# Reading a nanobody interface, substitution by substitution

A methionine projects from a helix of the target, a SnoaL-like domain-containing protein from an unclassified Mycobacterium, and offers a flexible, nonpolar side chain for a binder to surround. Our binder is a nanobody. All structures and outcomes here come from computation, and no affinity is measured.

Target: MEPTQIARTYFDSWKRQDFDGLRAILADDVTFSGPMGTASGADDYVTQLAGFGQMLDDITIEKMLADDRDVLTWFNLHPKGGDPVPVVNWCHVEDGLAQRVRVVFDPRPLL

Starting nanobody: EVQLVESGGGVVQPGGSLRLSCVASRIGFRLLFTAWYRQTPGNQRDWLATILLRGIAGYADSVKGRFTVSRDNAKNTVYLQMNSLRPEDTALYYCRDYVSSYWGQGTLVTVSS

The two are predicted to dock like this:
């Protein structure tokens, strides 16, 4: 699966609470890191996204840029009761699956 | 160096209630992004609920409507209120702070008929 297709599936699945769809594009040993924590392994990561996703009203994409193996997505989290938070997601793709995911954002509005 | 400490477990009849607490052992350590899990012998830890510092929460389908996660930020404490308990809720209950990746030692909940 190409990087942009992986990223599109990632955000569409997360927004719909389709965690089987989300799990399907993750490597079993995917790693995640960001300012609000880390995850190791796809089941741990999907669990964290499931819980966090319930705290959001919406997820909206502004820009997506990719090369052969990497995709960067500039998007907004729309937390319940708060202002949108801009986030950049970097997804590194190996063997058609998301292998490493890293996010950069200011976590203070969510904390 | 930092330990999360769960408390409030015990033995309760089906239909009963318990309130679990999660605190950090170190002064100045703040619980920022905290979750509750449970584990039965021979199984993986199952996620139950997650709460942000601001009090926004999410729940697993298996416990929605029966369990409520909450926090008291003045006390740096996260709670799990468990109502309408069933024998299948018998487990070791853990809290986890996602930002630090620390886990607690667990508190045992037994729901006996």
């Amino acid at each position: 699966m190409e990087p942009t297709q992986i990223a599109r599936t990632y955000f569409d699945s997360w927004k719909r609470q389709d965690f089987d769809g989300l799990r399907a594009i993750l490597a079993d040993d995917v790693t995640f890191s960001g300012p609000m924590g880390t995850a190791s392994g796809a089941d741990d990561y999907v669990t964290q996204l499931a819980g966090f996703g319930q705290m959001l009203d919406d997820i909206t994409i502004e820009k997506m840029l990719a090369d052969d193996r990497d995709v960067l997505t500039w998007f907004n989290l729309h937390p319940k009761g708060g202002d949108p938070v801009p986030v950049v997601n970097w997804c590194h793709v190996e063997d058609g699956l998301a292998q490493r995911v890293r996010v950069v954002f200011d976590p203070r509005p969510l904390l | 160096e930092v330990q999360l400490v769960e408390s409030g477990g015990g033995v309760v009849q089906p239909g009963g209630s318990l309130r679990l607490s999660c605190v950090a052992s170190r002064i100045g350590f703040r619980l920022l992004f905290t979750a509750w899990y449970r584990q039965t012998p021979g199984n993986q830890r199952d996620w139950l609920a997650t709460i942000l510092l601001r009090g926004i929460a999410g729940y697993a389908d298996s416990v929605k409507g029966r369990f409520t996660v909450s926090r008291d930020n003045a006390k740096n404490t996260v709670y799990l209120q468990m109502n309408s308990l069933r024998p299948e809720d018998t487990a070791l209950y853990y809290c986890r702070d996602y930002v630090s990746s620390y886990w607690g030692q667990g508190t045992l909940v037994t729901v006996s008929s």

Numbering runs sequentially along each chain rather than by an antibody scheme. Residues belong to the nanobody unless assigned to the target.

The methionine is target Met55, and CDR2 gathers around it. CDR1 meets target Met36, Phe52 and Leu111, while CDR3 reaches target Met36, Thr38, Asp44 and Gln48. Framework Tyr37 and Trp47 rest on target Thr47. Each mutant is made from the best design so far and compared with it.

## 1. F33I/Y98M

Phe33 in CDR1 lies against target Met36 and Phe52, and Tyr98 in CDR3 against target Gln48. Predicted affinity decreases sharply, and the starting design stays. The mutant has no reliable docked structure. Two flat rings give way to aliphatic chains that may fit poorly, but their effects cannot be separated.

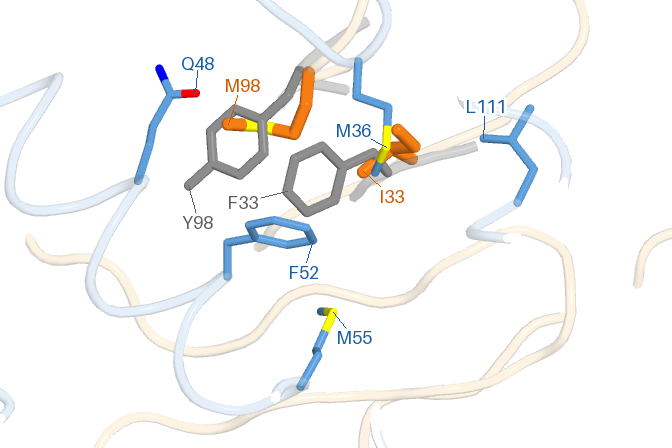
F33I and Y98M near target Met36, Gln48 and Phe52, with old side chains in gray, new ones in orange and target residues in blue. Here and below, any dashes link polar atoms that lie close in one sampled model; some don't hold up in repeat predictions, and the text doesn't count them.

## 2. I56L/G58A

In CDR2, Ile56 contacts target Met55, while Gly58 only grazes target Gly51, Gln54 and Met55. The mutant ranks far higher and becomes the best design so far, carrying both substitutions forward.

Leu56 keeps the methionine contact, and Ala58 now rests on target Gly51 and Gln54, although Tyr37 leaves target Thr47. A glycine in the target helix leaves a shallow space that a methyl group plausibly fills. Leucine's different branching may also contribute.

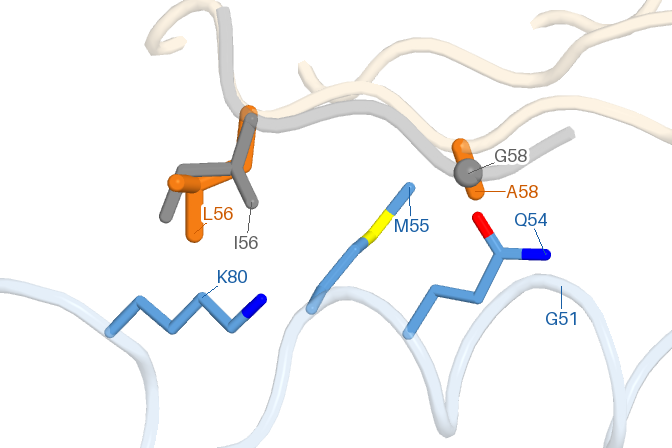
I56L and G58A beside target Gly51, Gln54 and Met55.

## 3. Y59R/R96K

Tyr59 in CDR2 hydrogen-bonds to target Gln54 through its backbone, and Arg96 in CDR3 forms a salt bridge with target Asp44. Predicted binding is essentially unchanged, and neither substitution is kept.

Arg59 makes the same bond, as a main-chain interaction allows. The shorter Lys96 scarcely reaches target Asp44 and Gln48, which suggests that a close salt bridge is dispensable, at least while the positive charge remains.

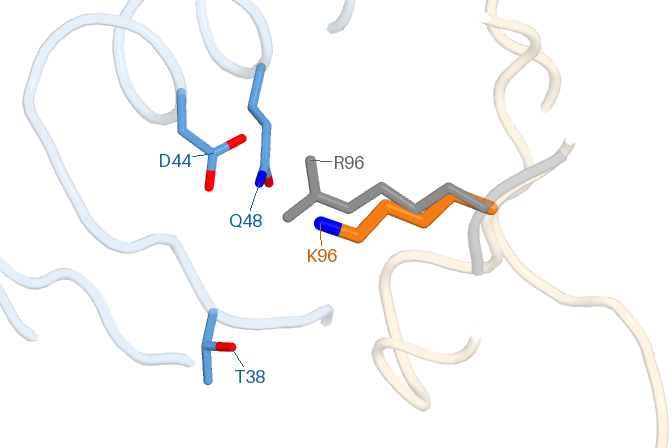
R96K near target Thr38, Asp44 and Gln48.

## 4. I51W/R96I

Ile51 in CDR2 only brushes target Met55, whereas Arg96 pairs with target Asp44. The substitutions are predicted to be strongly deleterious, and the complex cannot be modelled with confidence. Tryptophan may crowd the base of CDR2, and isoleucine offers the target's carboxylate no polar partner. Either could be responsible.

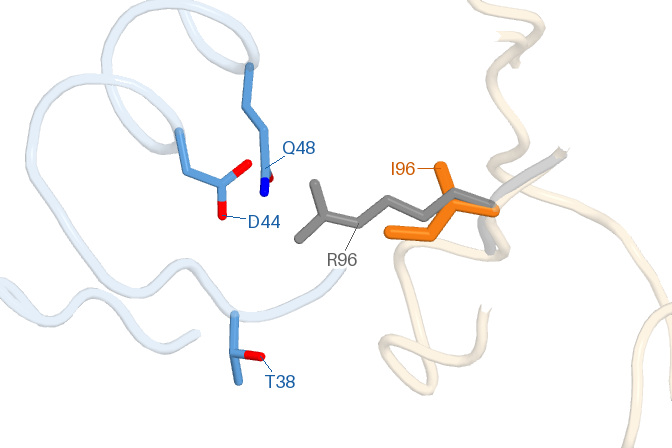
R96I near target Asp44 and Gln48, with the mutant laid onto the earlier design's pose.

## 5. Y59I/Y98F

Tyr59 supplies the backbone bond to target Gln54, and Tyr98 leans on target Gln48. Predicted binding is greatly reduced, with no dependable placement of the nanobody. Since arginine is tolerated at 59, the ring there seems unnecessary. Isoleucine's branching next to the backbone, or the missing hydroxyl at 98, may be the difficulty.

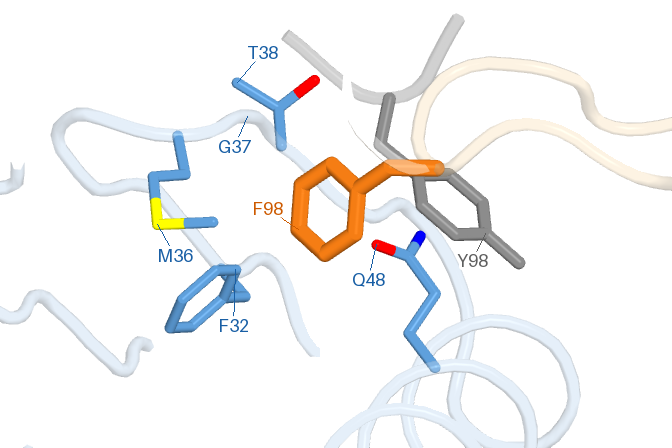
Y98F near target Met36, Gly37, Thr38 and Gln48.

## 6. L32Y/L56M

Leu32 in CDR1 touches target Leu111, and Leu56 touches target Met55. This mutant ranks far lower, and its binding mode is uncertain. Both new side chains are still largely nonpolar, so the cost may lie in shape: tyrosine is bulkier than leucine, and methionine is longer and more flexible.

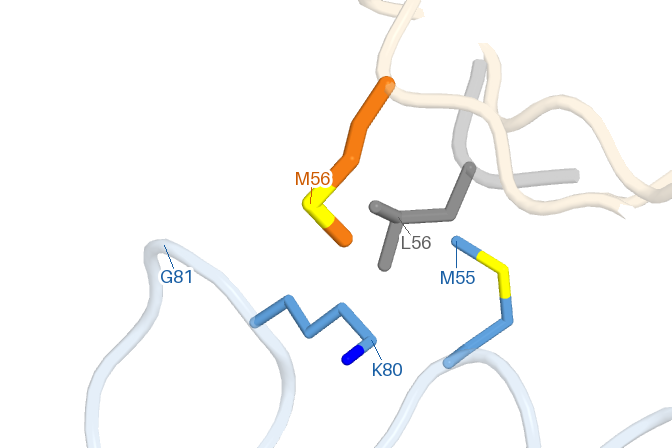
L56M near target Met55, Lys80 and Gly81.

## 7. L53W/L56F

These CDR2 leucines contact target Leu111 and Met55, respectively. The pair is predicted to weaken binding substantially. Trp53 and Phe56 nevertheless keep the same partners, so the contacts do not explain the drop. A larger ring can touch the same residue without necessarily fitting it as well.

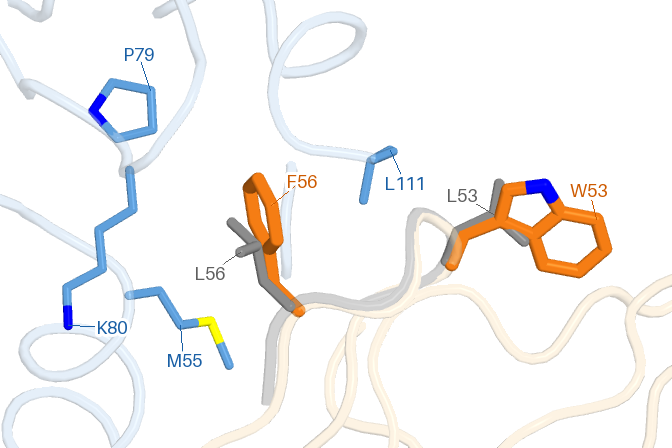
L53W and L56F beside target Met55, Pro79 and Leu111.

## 8. Y59Q/V99E

Tyr59 bonds through its backbone to target Gln54, and Val99 in CDR3 sits on target Met36. Predicted affinity decreases steeply.

Gln59 loses the hydrogen bond, and Glu99 makes only glancing contact with target Met36 and Gly37. Leu52 gains a contact with target Leu110, evidently without compensating. A carboxylate is a poor partner for methionine, which makes V99E a plausible cause, though it is not isolated.

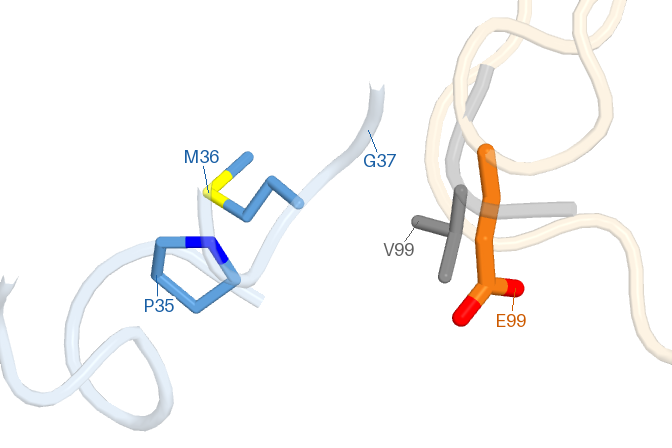
V99E near target Pro35, Met36 and Gly37.

## 9. L52Q/L53N

Leu52 in CDR2 presses against target Met55, and its neighbour Leu53 against target Leu111. Predicted binding is much reduced.

Gln52 stays on the methionine and hydrogen-bonds to the backbone of target Leu110, but Asn53 almost loses target Leu111. The interface also shifts: Trp47 trades target Thr47 for Gln54, Ala58 leaves target Gly51, and the Tyr59 backbone bond disappears. Tyr37 and Tyr98 pick up target Thr47 and Met36, respectively. The new interactions probably cannot repay the cost of burying amides against a nonpolar surface.

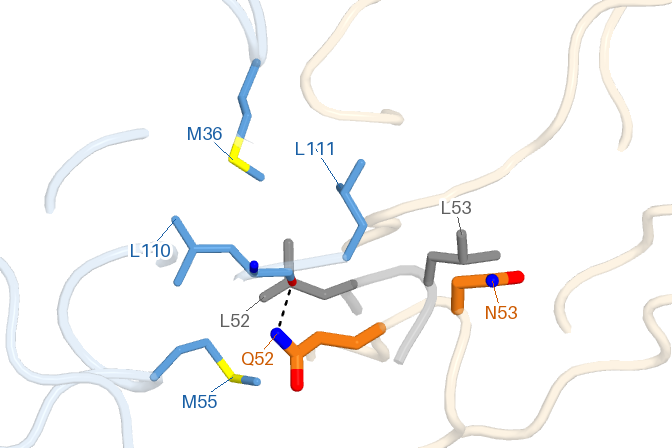
L52Q and L53N among target Met36, Met55, Leu110 and Leu111.

## 10. T50S/L52K

Thr50 and Leu52, both in CDR2, share target Met55. Together the substitutions are predicted to be highly deleterious, and no convincing complex emerges. Serine removes a methyl group, while lysine brings a charge to a hydrophobic patch. Either change could loosen the fit around the methionine.

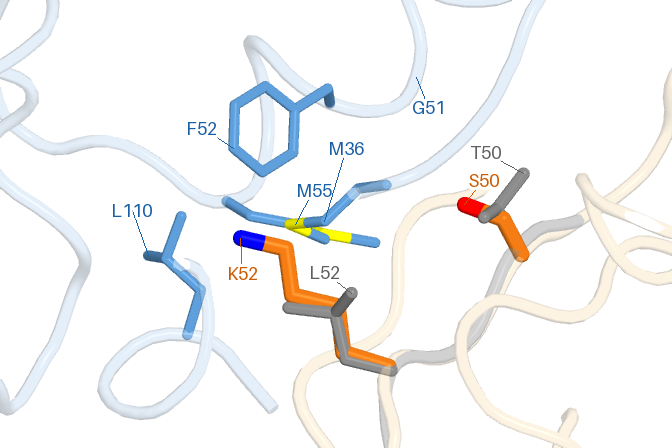
T50S and L52K near target Met36, Phe52 and Met55, superimposed on the earlier design's pose.

## 11. L32R/L52N

Leu32 contacts target Leu111, and Leu52 contacts target Met55. The mutant ranks much lower.

Arg32 finds no stable partner, while Asn52 touches target Met55 and Leu111. Leu53 loses target Leu111, Ala58 loses target Gly51, and Trp47 again moves from target Thr47 to Gln54. Phe33 gains target Met55, and Tyr37 regains target Thr47. The resemblance to mutant 9 suggests that an amide at 52 changes how the nanobody seats.

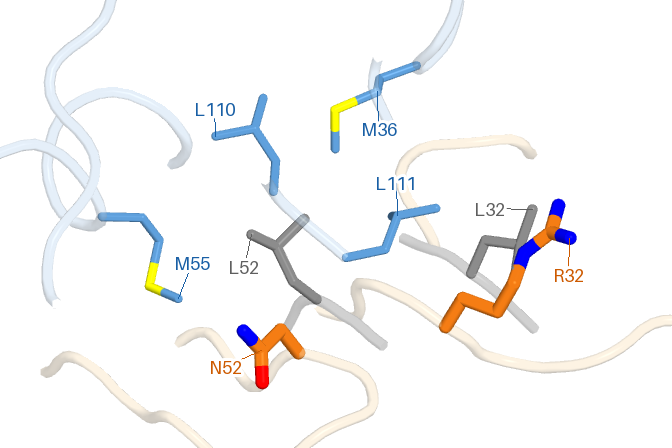
L32R and L52N around target Met36, Met55, Leu110 and Leu111.

## 12. A57I/A58Q

Ala57 in CDR2 lies at the fringe of target Met55, and Ala58 sits against target Gly51 and Gln54. Predicted affinity decreases greatly, leaving the docking uncertain. A space that suits a methyl group may be too shallow for glutamine, although the added bulk at 57 could also matter.

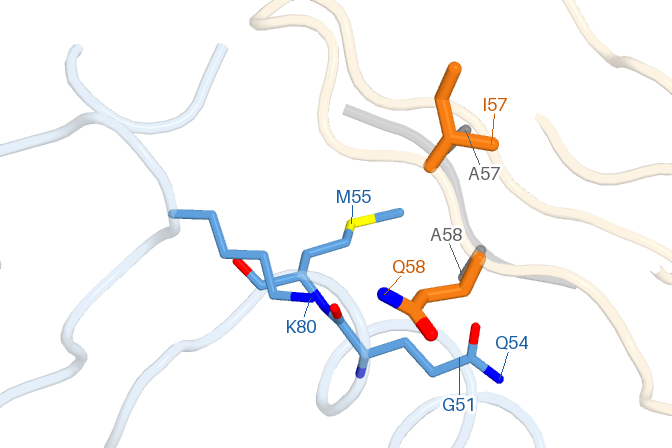
A57I and A58Q near target Gly51, Gln54 and Met55, overlaid on the earlier design's pose.

## 13. F33V/A57Y

Phe33 covers target Met36 and Phe52, while Ala57 has only a marginal contact with target Met55. The changes are predicted to weaken binding severely, and no trustworthy pose results. As in mutant 1, position 33 receives a β-branched residue, and as in mutant 12, position 57 grows. Both remain suspects.

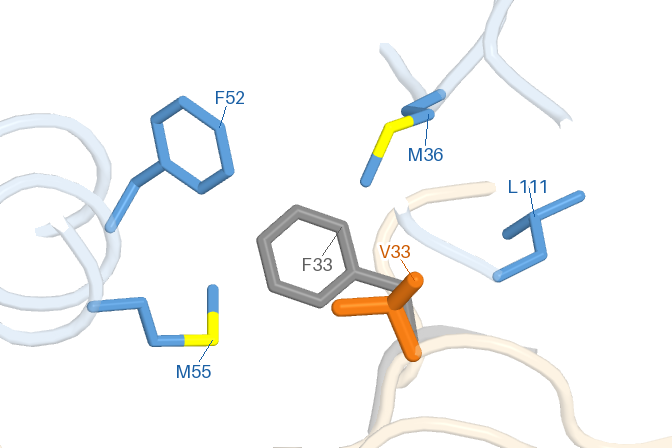
F33V near target Met36, Phe52 and Met55.

## 14. L52W/S101A

Leu52 lies on target Met55, and Ser101 in CDR3 hydrogen-bonds to target Thr38. The mutant ranks far lower, without a well-defined complex. Tryptophan is hydrophobic but may be too large for the leucine's place. Alanine cannot make the serine's side-chain bond, though this pair does not reveal whether that matters.

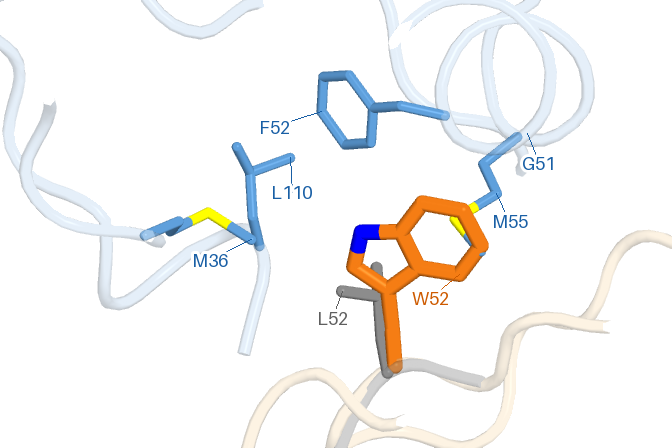
L52W near target Met36, Phe52 and Met55, placed on the earlier design's pose.

## 15. L52R/Y98F

Leu52 meets target Met55, and Tyr98 meets target Gln48. Predicted binding is drastically reduced, and the nanobody cannot be placed reliably. Arginine, like lysine, would put a charge beside the methionine. Y98F has now appeared in two poorly ranked mutants, each with another possible cause, so the hydroxyl's importance is unresolved.

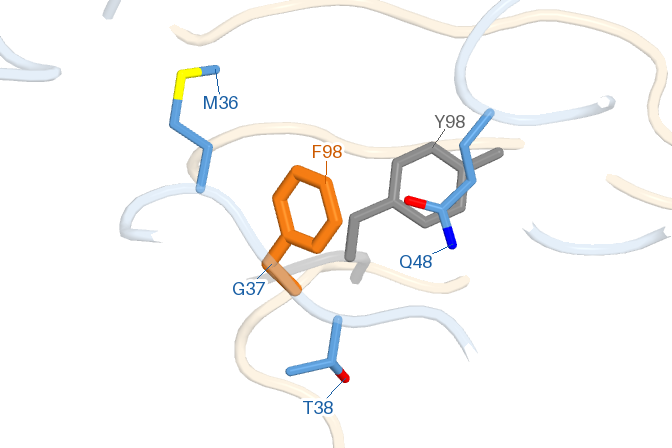
Y98F near target Met36, Thr38 and Gln48, superimposed on the earlier design's pose.

## 16. T50I/S101M

Thr50 touches target Met55, and Ser101 bonds to target Thr38. The pair is predicted to be strongly deleterious, with no settled binding mode. Each substitution exchanges a small hydroxyl-bearing residue for a larger nonpolar one, so crowding is a reasonable guess at either position.

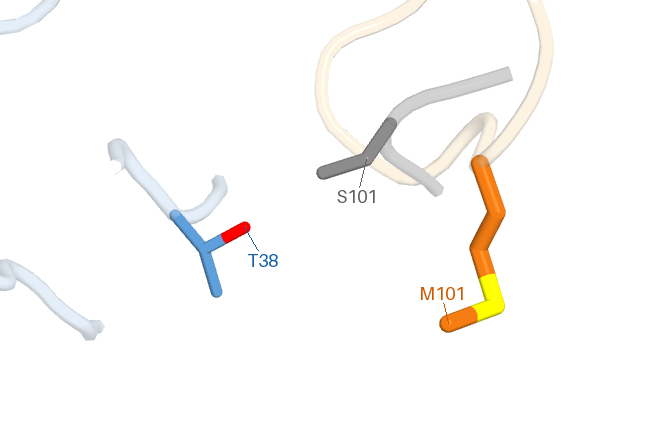
S101M beside target Thr38, with the mutant laid onto the earlier design's pose.

## 17. F33N/S101G

Phe33 rests against target Met36 and Phe52, and Ser101 forms its hydrogen bond with target Thr38. Predicted affinity increases, and this mutant becomes the best design so far, with both substitutions retained.

Asn33 gives up the ring's packing and hydrogen-bonds to the backbone of target Met36, which isoleucine and valine side chains cannot do. Gly101 hardly touches target Thr38, but Tyr98 now makes a backbone-to-backbone hydrogen bond with that residue. Leu52 also gains target Met36. The smaller side chains may let the nanobody settle closer to this edge of the site, though neither can be credited alone. Losing the serine bond is evidently tolerable in this setting.

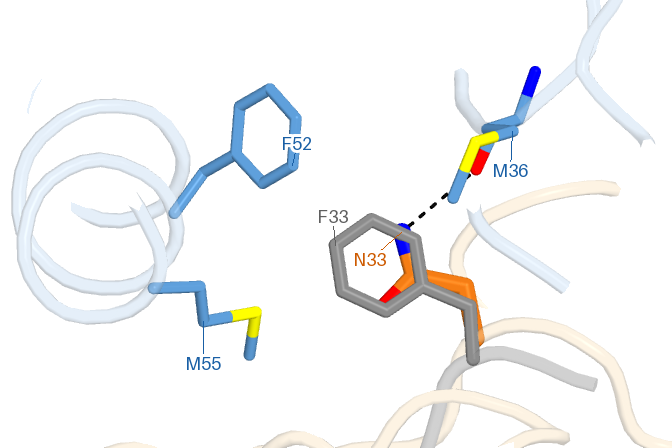
F33N beside target Met36, Phe52 and Met55.

## 18. A58S/Y59F

Ala58 fits against target Gly51 and Gln54, and the Tyr59 backbone bonds to target Gln54. The substitutions are predicted to be neutral and are not adopted.

Ser58 preserves the packing and adds a hydrogen bond to the backbone of target Gly51, while Phe59 keeps the bond to target Gln54. The new bond may merely offset the cost of taking a hydroxyl out of water.

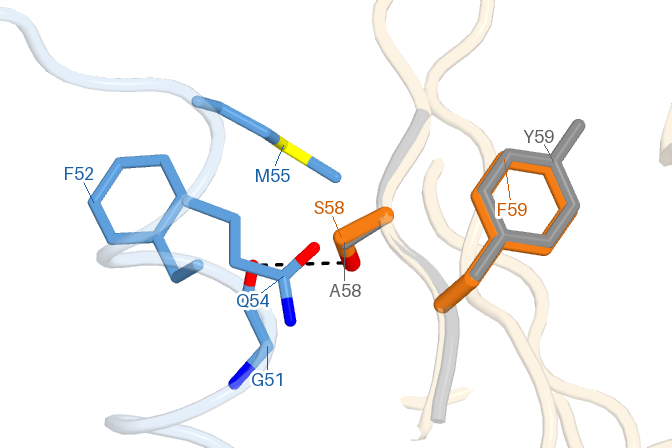
A58S and Y59F beside target Gly51, Gln54 and Met55.

## The resulting design

The best design overall is mutant 17, which carries F33N/I56L/G58A/S101G. It ranks far higher than the starting nanobody, and its interface is predicted with confidence.

Final nanobody: EVQLVESGGGVVQPGGSLRLSCVASRIGFRLLNTAWYRQTPGNQRDWLATILLRGLAAYADSVKGRFTVSRDNAKNTVYLQMNSLRPEDTALYYCRDYVSGYWGQGTLVTVSS

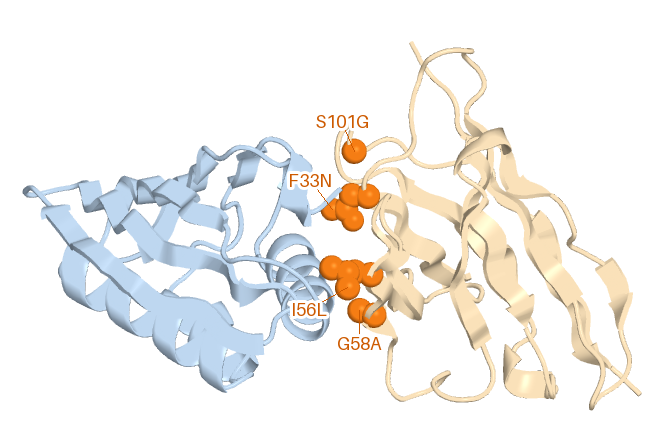
The final complex, with the target in pale blue, the nanobody in pale orange and the side chains that differ from the start as orange spheres.

## What this target wants

Because every mutant changes two positions, preferences at single positions remain inferences.

The predictions favor a nonpolar centre of moderate-sized side chains. Thr50, Leu52 and Leu56 surround target Met55, Leu52 and Val99 cover target Met36, and Leu32 and Leu53 meet target Leu111. Trp47 lies on target Thr47 and Gly51, and position 58 suits a small residue, alanine or serine, against the same helix.

Around this centre, the predictions favor hydrogen bonds involving main-chain atoms. Asn33 and Arg54 reach the backbones of target Met36 and Pro109, respectively. The backbone of Tyr98 pairs with that of target Thr38, with glycine nearby at 101, and the backbone of residue 59 binds target Gln54. Position 59 accepts tyrosine, phenylalanine or arginine, and position 96, facing target Asp44, accepts arginine or lysine.

The predictions argue against charges, amides or large rings in place of the central leucines, especially Leu52, where every replacement comes with a large drop. They also discourage extra bulk at 57 and 58, β-branched residues at 33, an acid at 99 and the replacement of Tyr98.